# Fitting a nanobody to a RelE/ParE family toxin

A surface that mixes oily and charged side chains poses a double problem. A binder has to cover the nonpolar parts closely while finding partners for the polar groups it takes away from water. The site studied here, on a type II toxin-antitoxin system RelE/ParE family toxin from Cyanophyceae, was such a surface, built mostly of loops with contributions from helix and strand.

Target sequence: MIKSFRCKDTEKLYNRVFVKKFSGLERSALKRLRILDSADTLEALANLPSNRLERLKGDRMGQYSIRINDQFRICFLWDDSPYDVEIVDYH

Starting nanobody (VHH): QVQLVESGGGLVQAGGSLRLSCAASGSISSLIEVGWYRQAPGKQRELVAAILLESEPNYADSVKGRFTLSRDNAKNTVYLQMNSLKPEDTAVYYCNVIKNRSYWGQGTQVTVSS

In silico complex, binder last:
């Protein structure tokens, strides 16, 4: 269960509020957010290959990500639950 | 369910080396992640190095090139080889593994004198 969001735009999309910069991404982003929200363990995220679970580097050291598509990922911290969740453009 | 025992900390001069060990009470081959965190006095705990699944080790920029994370699945042990130590590396180092949840060691003190 998601505990917090890092930015308001991601929280808005999660609550089905329109966000211009995510226009066209809503269905796929919500699907991946629901997968993240329903995960009881990091192992559950790792066991779904389409997530492509990764550790992040540099300024995001300490975070994980899961894939929405070739351009966007969901970044988050993990402490028994995902928190500080953010959709990030990785292009 | 997983107990972790850390060893190898201590006092060392700048430029020196230490090897931290973390022995697990069970198989580490099935763990999602193994790694090391550290916490200096008055600072937040930070990730030093981790191996997620079978990926290459991920290192904090401040330790990259000096520290090497490895594991020996046969011995159920995770290692952190720390070379070219600096006073800034002084901290309590914690072993961390993730399976169904996070498991933490008790911590081992590393002190680097100038």
């Amino acid at each position: 269960m998601i505990k917090s969001f890092r930015c308001k735009d991601t929280e808005k999309l999660y609550n089905r509020v329109f966000v211009k910069k995510f226009s066209g991404l809503e269905r796929s982003a919500l699907k991946r957010l629901r997968i993240l929200d329903s995960a009881d363990t990091l192992e559950a995220l790792a066991n779904l290959p389409s997530n492509r679970l990764e550790r992040l580097k540099g300024d995001r050291m300490g975070q994980y990500s899961i894939r929405i598509n070739d351009q966007f990922r969901i970044c988050f911290l993990w402490d028994d639950s995902p928190y500080d969740v953010e959709i990030v453009d990785y292009h | 369910q997983v107990q972790l025992v850390e060893s190898g900390g201590g006092l060392v001069q700048a430029g020196g080396s230490l090897r931290l060990s973390c022995a697990a009470s069970g198989s580490i081959s099935s763990l999602i992640e193994v790694g090391w965190y550290r916490q200096a006095p008055g600072k937040q705990r930070e990730l030093v190095a981790a191996i997620l699944l079978e990926s290459e080790p991920n290192y904090a920029d401040s330790v990259k090139g000096r520290f090497t994370l490895s594991r020996d699945n046969a011995k159920n042990t995770v290692y952190l080889q720390m070379n070219s130590l600096k006073p800034e590396d002084t901290a309590v180092y914690y072993c961390n593994v993730i399976k169904n949840r996070s498991y933490w060691g008790q911590g081992t003190q590393v002190t680097v004198s100038s």

Residues are numbered sequentially along each chain, not by an antibody scheme. Every structure and outcome below came from computational prediction, and none was measured in an assay.

In the starting model, the binder's CDR1 met target E43, A46, R55 and Y64, and its CDR3 reached target L42. CDR2 lay along target residues 53 to 55, and framework Y37 and L47 also contacted target R55. Each mutant was made from the working design, the best one so far, and compared with it. Changes always refer to binder residues.

## A50->G

With A50->G in CDR2, the mutant was a far poorer predicted binder, and the starting design was kept. Alanine had only grazed target R55, yet with glycine the model could not place the nanobody reliably. Glycine removes a methyl group and loosens the backbone, so A50 may have mattered more as local support than as a contact.

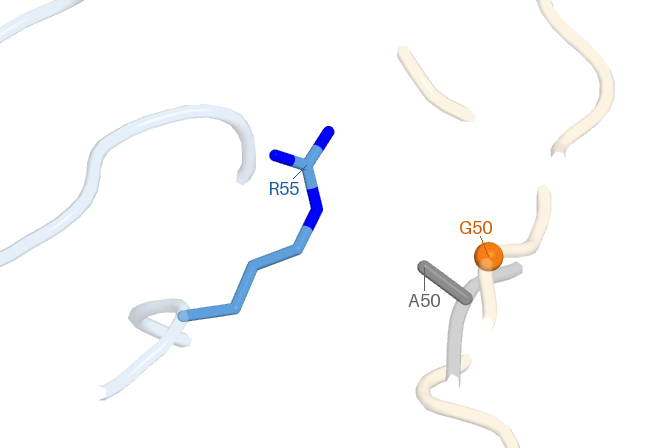
A50->G beside target R55, with the old side chain in gray, the new one in orange and target residues in blue. These views use one predicted model apiece and draw its polar contacts as dashes; the text goes by what most predictions agree on, which may be fewer bonds.

## R101->K

The CDR3 change R101->K left the modelled interface about the same and was not adopted. Arginine had brushed target D80, and lysine made no consistent contact. The positive charge was preserved, and the faint contact with D80 apparently contributed little.

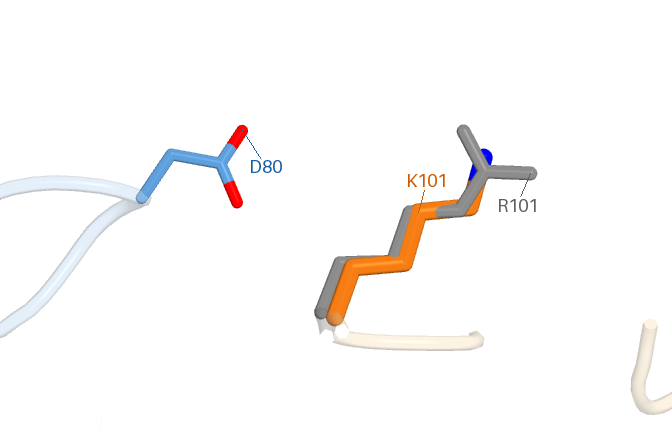
R101->K, shown with target D80.

## I98->R

I98->R, also in CDR3, gave a better predicted binder and became the working design. Isoleucine had rested against target L42. Arginine instead hydrogen-bonded to target Y64, although this brought it close to the like charge of target R55. Its long chain and polar tip may have offered enough to outweigh that repulsion.

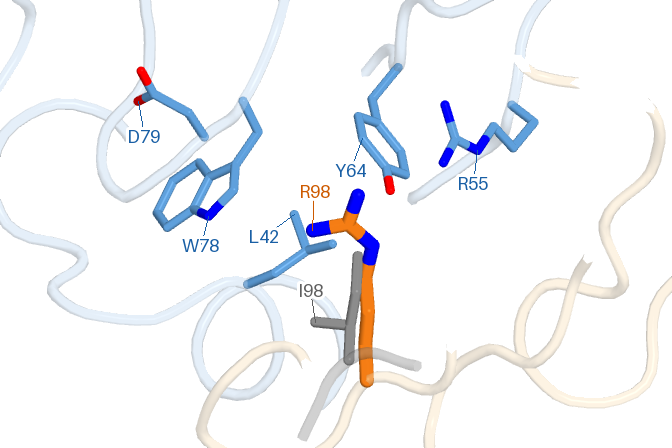
I98->R among target L42, R55, Y64, W78 and D79.

## E33->N

After E33->N in CDR1, the nanobody was much less likely to bind, by the model, and glutamate stayed. E33 had formed a salt bridge with target R55 while both hydrogen-bonding to and leaning on target Y64. The mutant had no dependable pose. Asparagine is neutral and shorter, so it probably lacked both the charge and the reach for that arrangement.

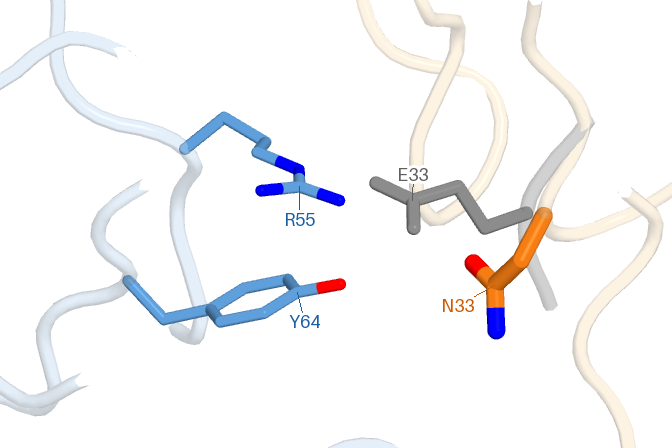
E33->N laid onto the earlier design's pose, with target R55 and Y64.

## I32->Q

The modelled interface deteriorated sharply with I32->Q, and the change was dropped. This CDR1 isoleucine had sat against the target's helical L42, E43 and A46, whereas glutamine left the binding pose uncertain. A flexible chain ending in a polar amide was probably a poor substitute for a compact hydrocarbon on this patch.

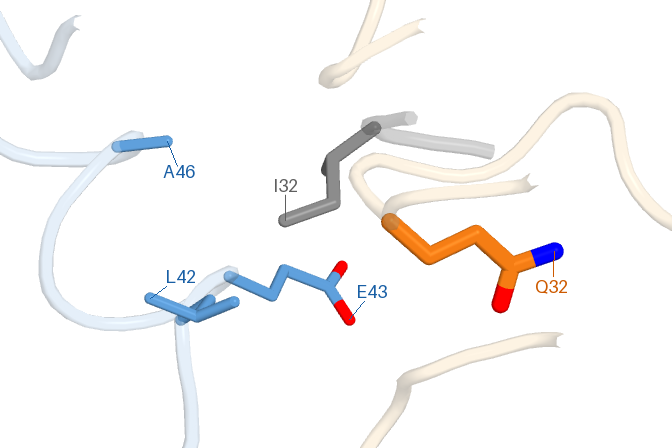
I32->Q near target L42, E43 and A46.

## S55->R

S55->R in CDR2 was expected to enhance affinity, and it joined R98 in the working design. Serine had made no lasting contact, but arginine reached far enough to hydrogen-bond to the backbone of target L53. Backbone carbonyls are good acceptors for arginine, so this bond plausibly helped. Binder R98 also shifted, giving up its bond to target Y64 and its closeness to target R55 to lie against target L42.

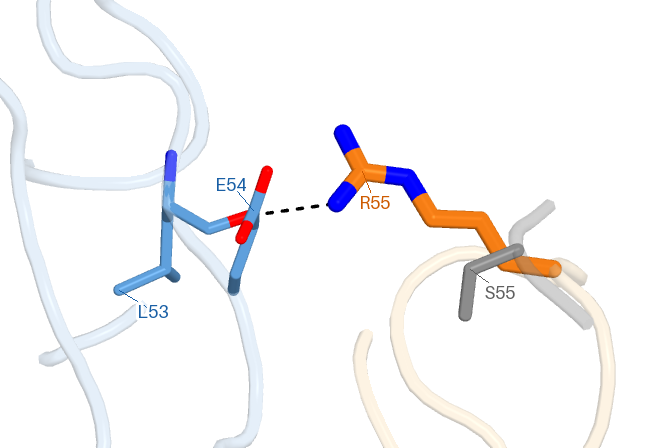
S55->R, shown with target L53 and E54.

## R98->V

The R98->V mutant was expected to be a weaker binder and was set aside. Valine kept the contact with target L42, and binder I32 gained one with target A46, so no lost contact explained the decline. Arginine's length or charge may have supplied something that a small nonpolar group could not.

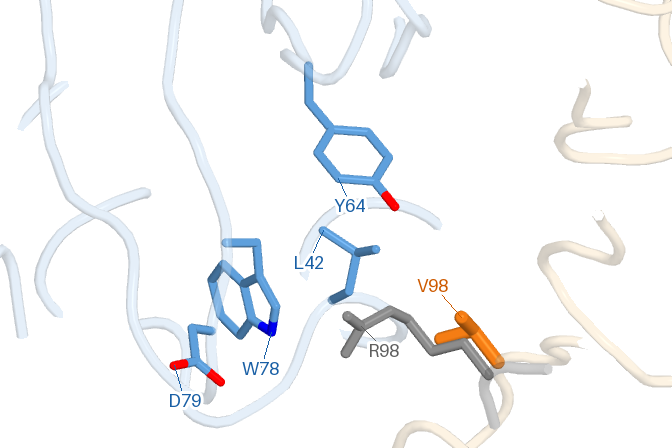
R98->V among target L42, Y64, W78 and D79.

## I32->M

I32->M made a much poorer predicted binder, so isoleucine remained. Methionine touched target L42 and E43, as isoleucine had, and added A46. The contacts alone did not account for this result. Methionine is unbranched and flexible, and it may have fitted the helical surface less snugly despite covering more of it.

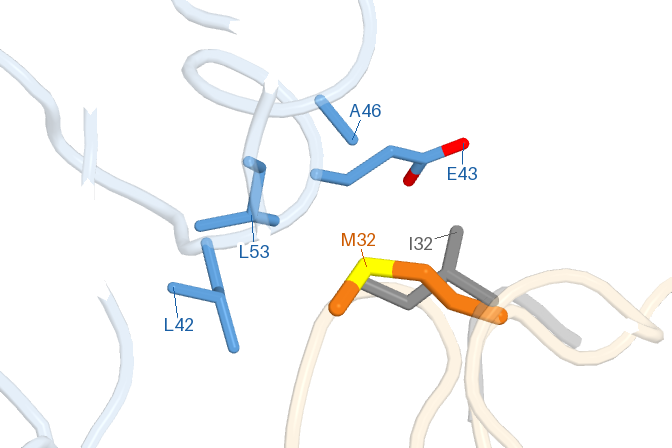
I32->M beside target L42, E43, A46 and L53.

## R98->I

Restoring the original residue with R98->I was expected to reduce affinity, and arginine was retained. Both side chains lay against target L42. As with valine, nonpolar contact alone did not match arginine, whose predicted advantage persisted even without the hydrogen bond to target Y64.

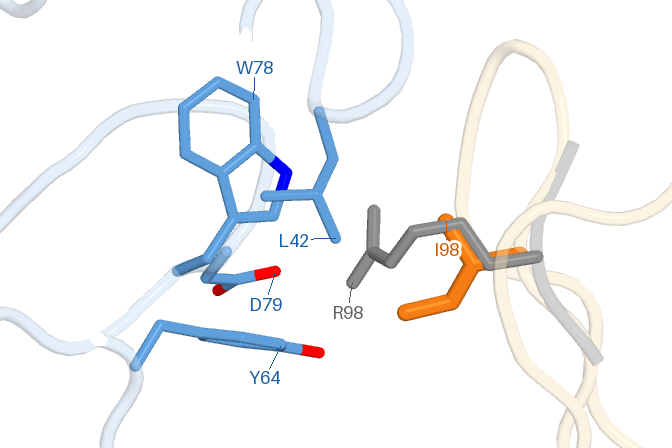
R98->I with target L42, Y64, W78 and D79.

## K99->N

With K99->N in CDR3, the modelled interface deteriorated, and lysine was kept. Both residues only skimmed target E43, but the change removed a positive charge near that glutamate. Neighbouring binder R98 also left target L42 and moved toward the like charge of target R55. Either effect could have contributed.

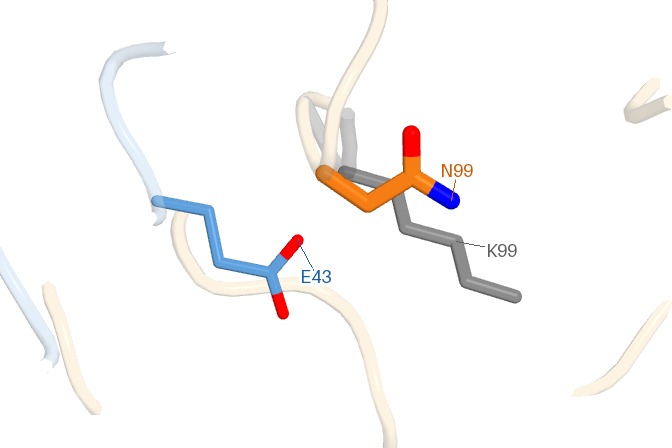
K99->N next to target E43.

## L52->I

The L52->I mutant was far less likely to bind, by the model, and was discarded. This CDR2 leucine had lain along target L53, E54 and R55, while isoleucine yielded no trustworthy placement. The two residues are isomers, but isoleucine branches closer to the backbone. Shape, and not merely hydrophobicity, therefore seemed to matter here.

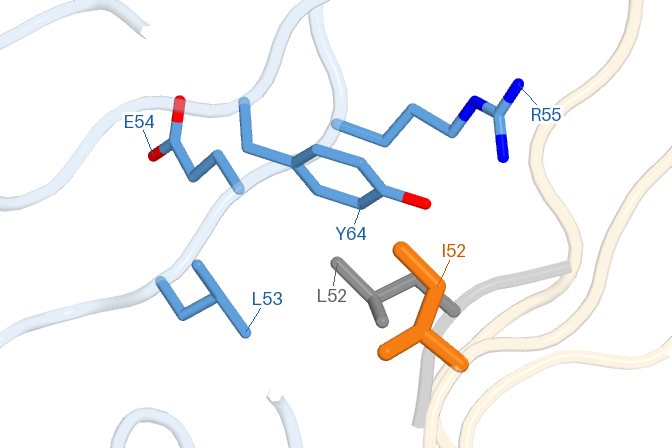
L52->I alongside target L53, E54, R55 and Y64.

## L53->Y and R98->F

Together, L53->Y in CDR2 and R98->F in CDR3 were expected to reduce affinity greatly, and neither was carried forward. Binder L53 had contacted target A46, and binder R98 had contacted target L42. With both aromatic rings present, the model settled on no reliable pose. Crowding or the lost charge could have been responsible, but neither change was tested alone.

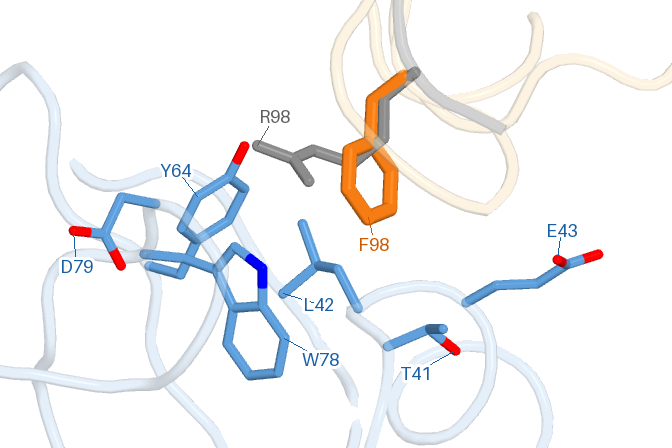
R98->F laid onto the earlier design's pose, with target T41, L42, E43, Y64, W78 and D79.

## R98->E

Reversing the charge with R98->E produced a far poorer predicted binder, leaving the working design unchanged. Glutamate still touched target L42, and binder S102 even gained a backbone hydrogen bond to target D80. Arginine had now outperformed nonpolar residues and, by a wide margin, an acidic one. That pattern suggested a preference for positive charge, perhaps because of nearby target acids such as D79.

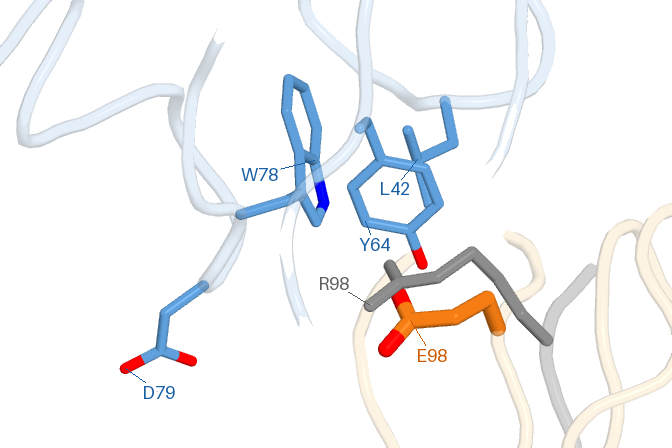
R98->E, shown with target L42, Y64, W78 and D79.

## I32->F

I32->F was expected to give a weaker binder and was not kept, though the predicted penalty was smaller than for glutamine or methionine. The ring extended isoleucine's contacts with target L42 and E43 to target A46 and L53. Meanwhile, binder L53 lost its contact with target A46, so the extra bulk may have displaced a neighbour. All the replacements pointed toward a preference for isoleucine's compact, branched shape.

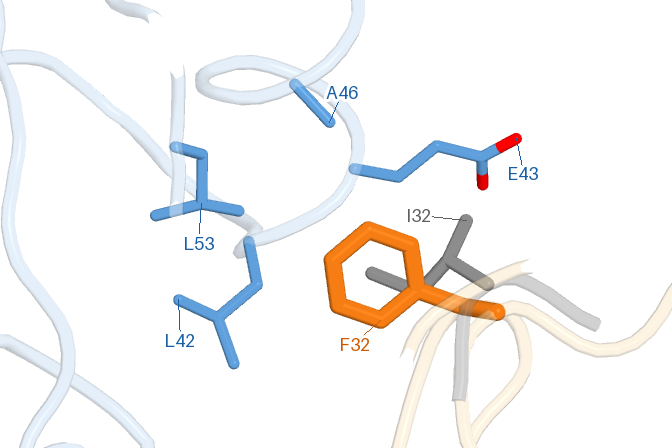
I32->F against target L42, E43, A46 and L53.

## E33->D

The modelled interface deteriorated greatly with E33->D, and glutamate again stayed. Aspartate preserved the salt bridge to target R55 and the hydrogen bond and side-chain contact with target Y64, but its surroundings rearranged. Binder L47 lost target R55 as binder A50 moved against it, and binder L53 lost target A46. Binder R98 regained its bond to target Y64 while nearing the like charge of target R55. The shorter acid seemingly kept its partners at the expense of the wider fit.

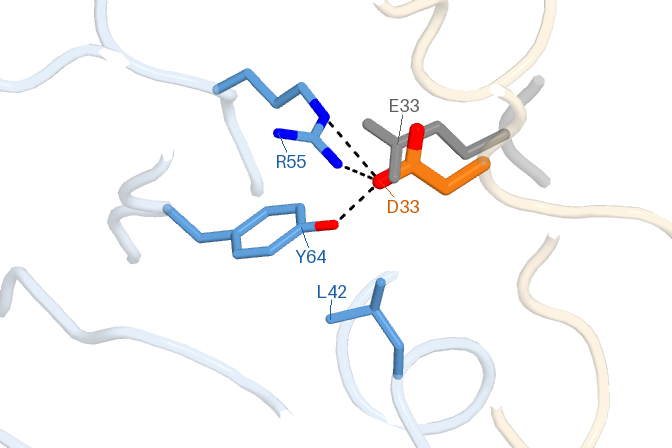
E33->D with target L42, R55 and Y64.

## N58->V and N100->S

The pair N58->V and N100->S gave a better predicted binder, and both entered the working design. In CDR2, asparagine had hydrogen-bonded to the backbone of target R55 and touched target R55 and K57. Valine gave up the bond, kept those contacts and added target M61, a suitable nonpolar partner.

In CDR3, N100 had only glanced off target T41 and E43, whereas S100 made a backbone hydrogen bond to E43. Binder E33 also came into closer contact with target R55. Because the changes arrived together, the gain could not be assigned to either one.

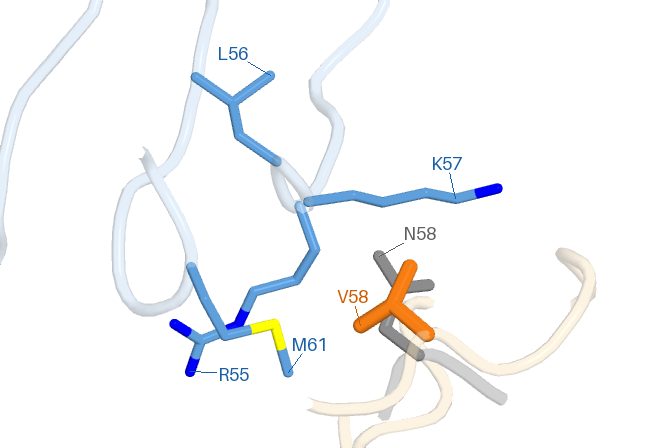
N58->V beside target R55, L56, K57 and M61.

## V34->M

With V34->M in CDR1, the nanobody was less likely to bind, by the model, so valine was retained. Neither residue made a sustained contact with the target. However, binder E33 lost its close fit against target R55, and binder K99 lost a salt bridge to target E43 that was present in the working design. The larger side chain may have disturbed the support beneath these loops.

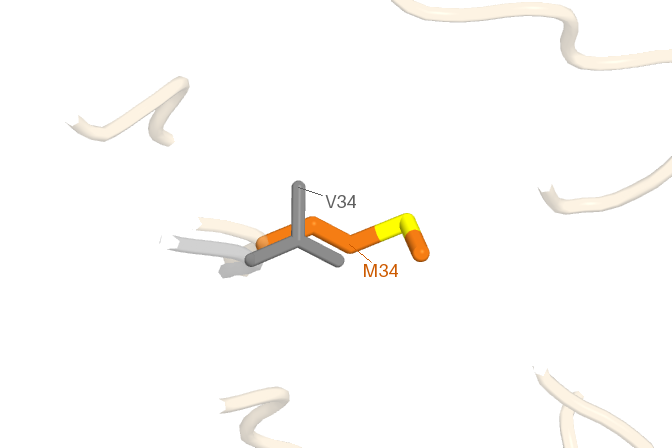
V34->M, with no target residue close enough to be drawn.

## L52->N

The L52->N mutant was expected to be a much weaker binder and was not adopted. Leucine by then contacted target Y64 as well as target L53, E54 and R55, but with asparagine the model found no convincing pose. Asparagine roughly shares leucine's branching but is polar. Taken with the isoleucine result, this suggested that the position needed both leucine's shape and its nonpolar surface.

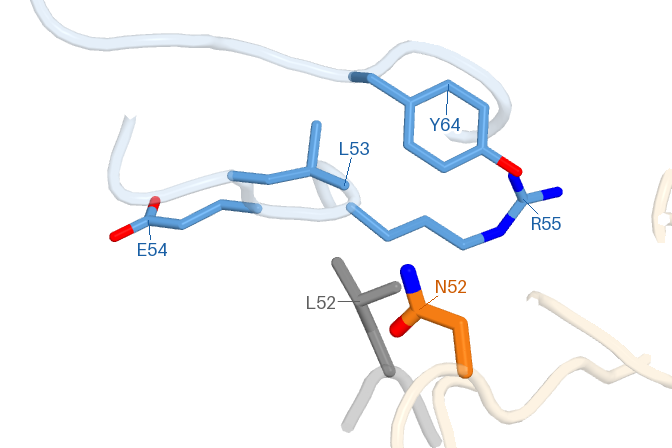
L52->N near target L53, E54, R55 and Y64.

## The final design

The best design overall carried S55->R, N58->V, I98->R and N100->S. It was a far better predicted binder than the starting nanobody, and its interface was modelled with confidence.

Final sequence: QVQLVESGGGLVQAGGSLRLSCAASGSISSLIEVGWYRQAPGKQRELVAAILLEREPVYADSVKGRFTLSRDNAKNTVYLQMNSLKPEDTAVYYCNVRKSRSYWGQGTQVTVSS

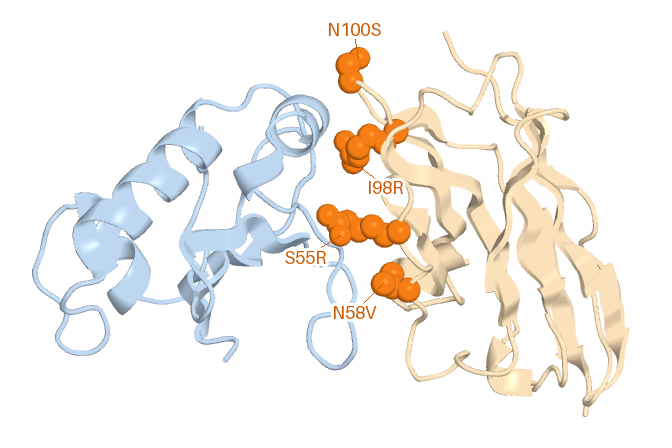
The whole final complex, with the target in pale blue, the binder in pale orange and the side chains that differ from the start as orange spheres.

## What this target wants from a binder

The predictions favored an interface centred on target R55 and Y64. Binder position 33 needed glutamate's charge and length to engage both, and position 52 needed leucine to lie against them. Framework Y37 and L47 completed the contacts around target R55, though neither was varied.

At target L42 and E43, the predictions favored isoleucine at binder position 32, arginine at 98 and lysine at 99. Arginine at binder position 55 suited the backbone of target L53. Valine at 58, against target M61, and serine at 100, by target E43, were favored as a pair.

The changes to avoid, by the model, were shorter or neutral residues at binder position 33, polar or reshaped ones at 32 and 52, and loss of positive charge at 98 or 99, above all an acid at 98. Binder A50 and V34 were also best left alone despite having little or no direct contact. Throughout, the predictions favored side chains that fitted without unsettling their neighbours over those that merely touched more of the target.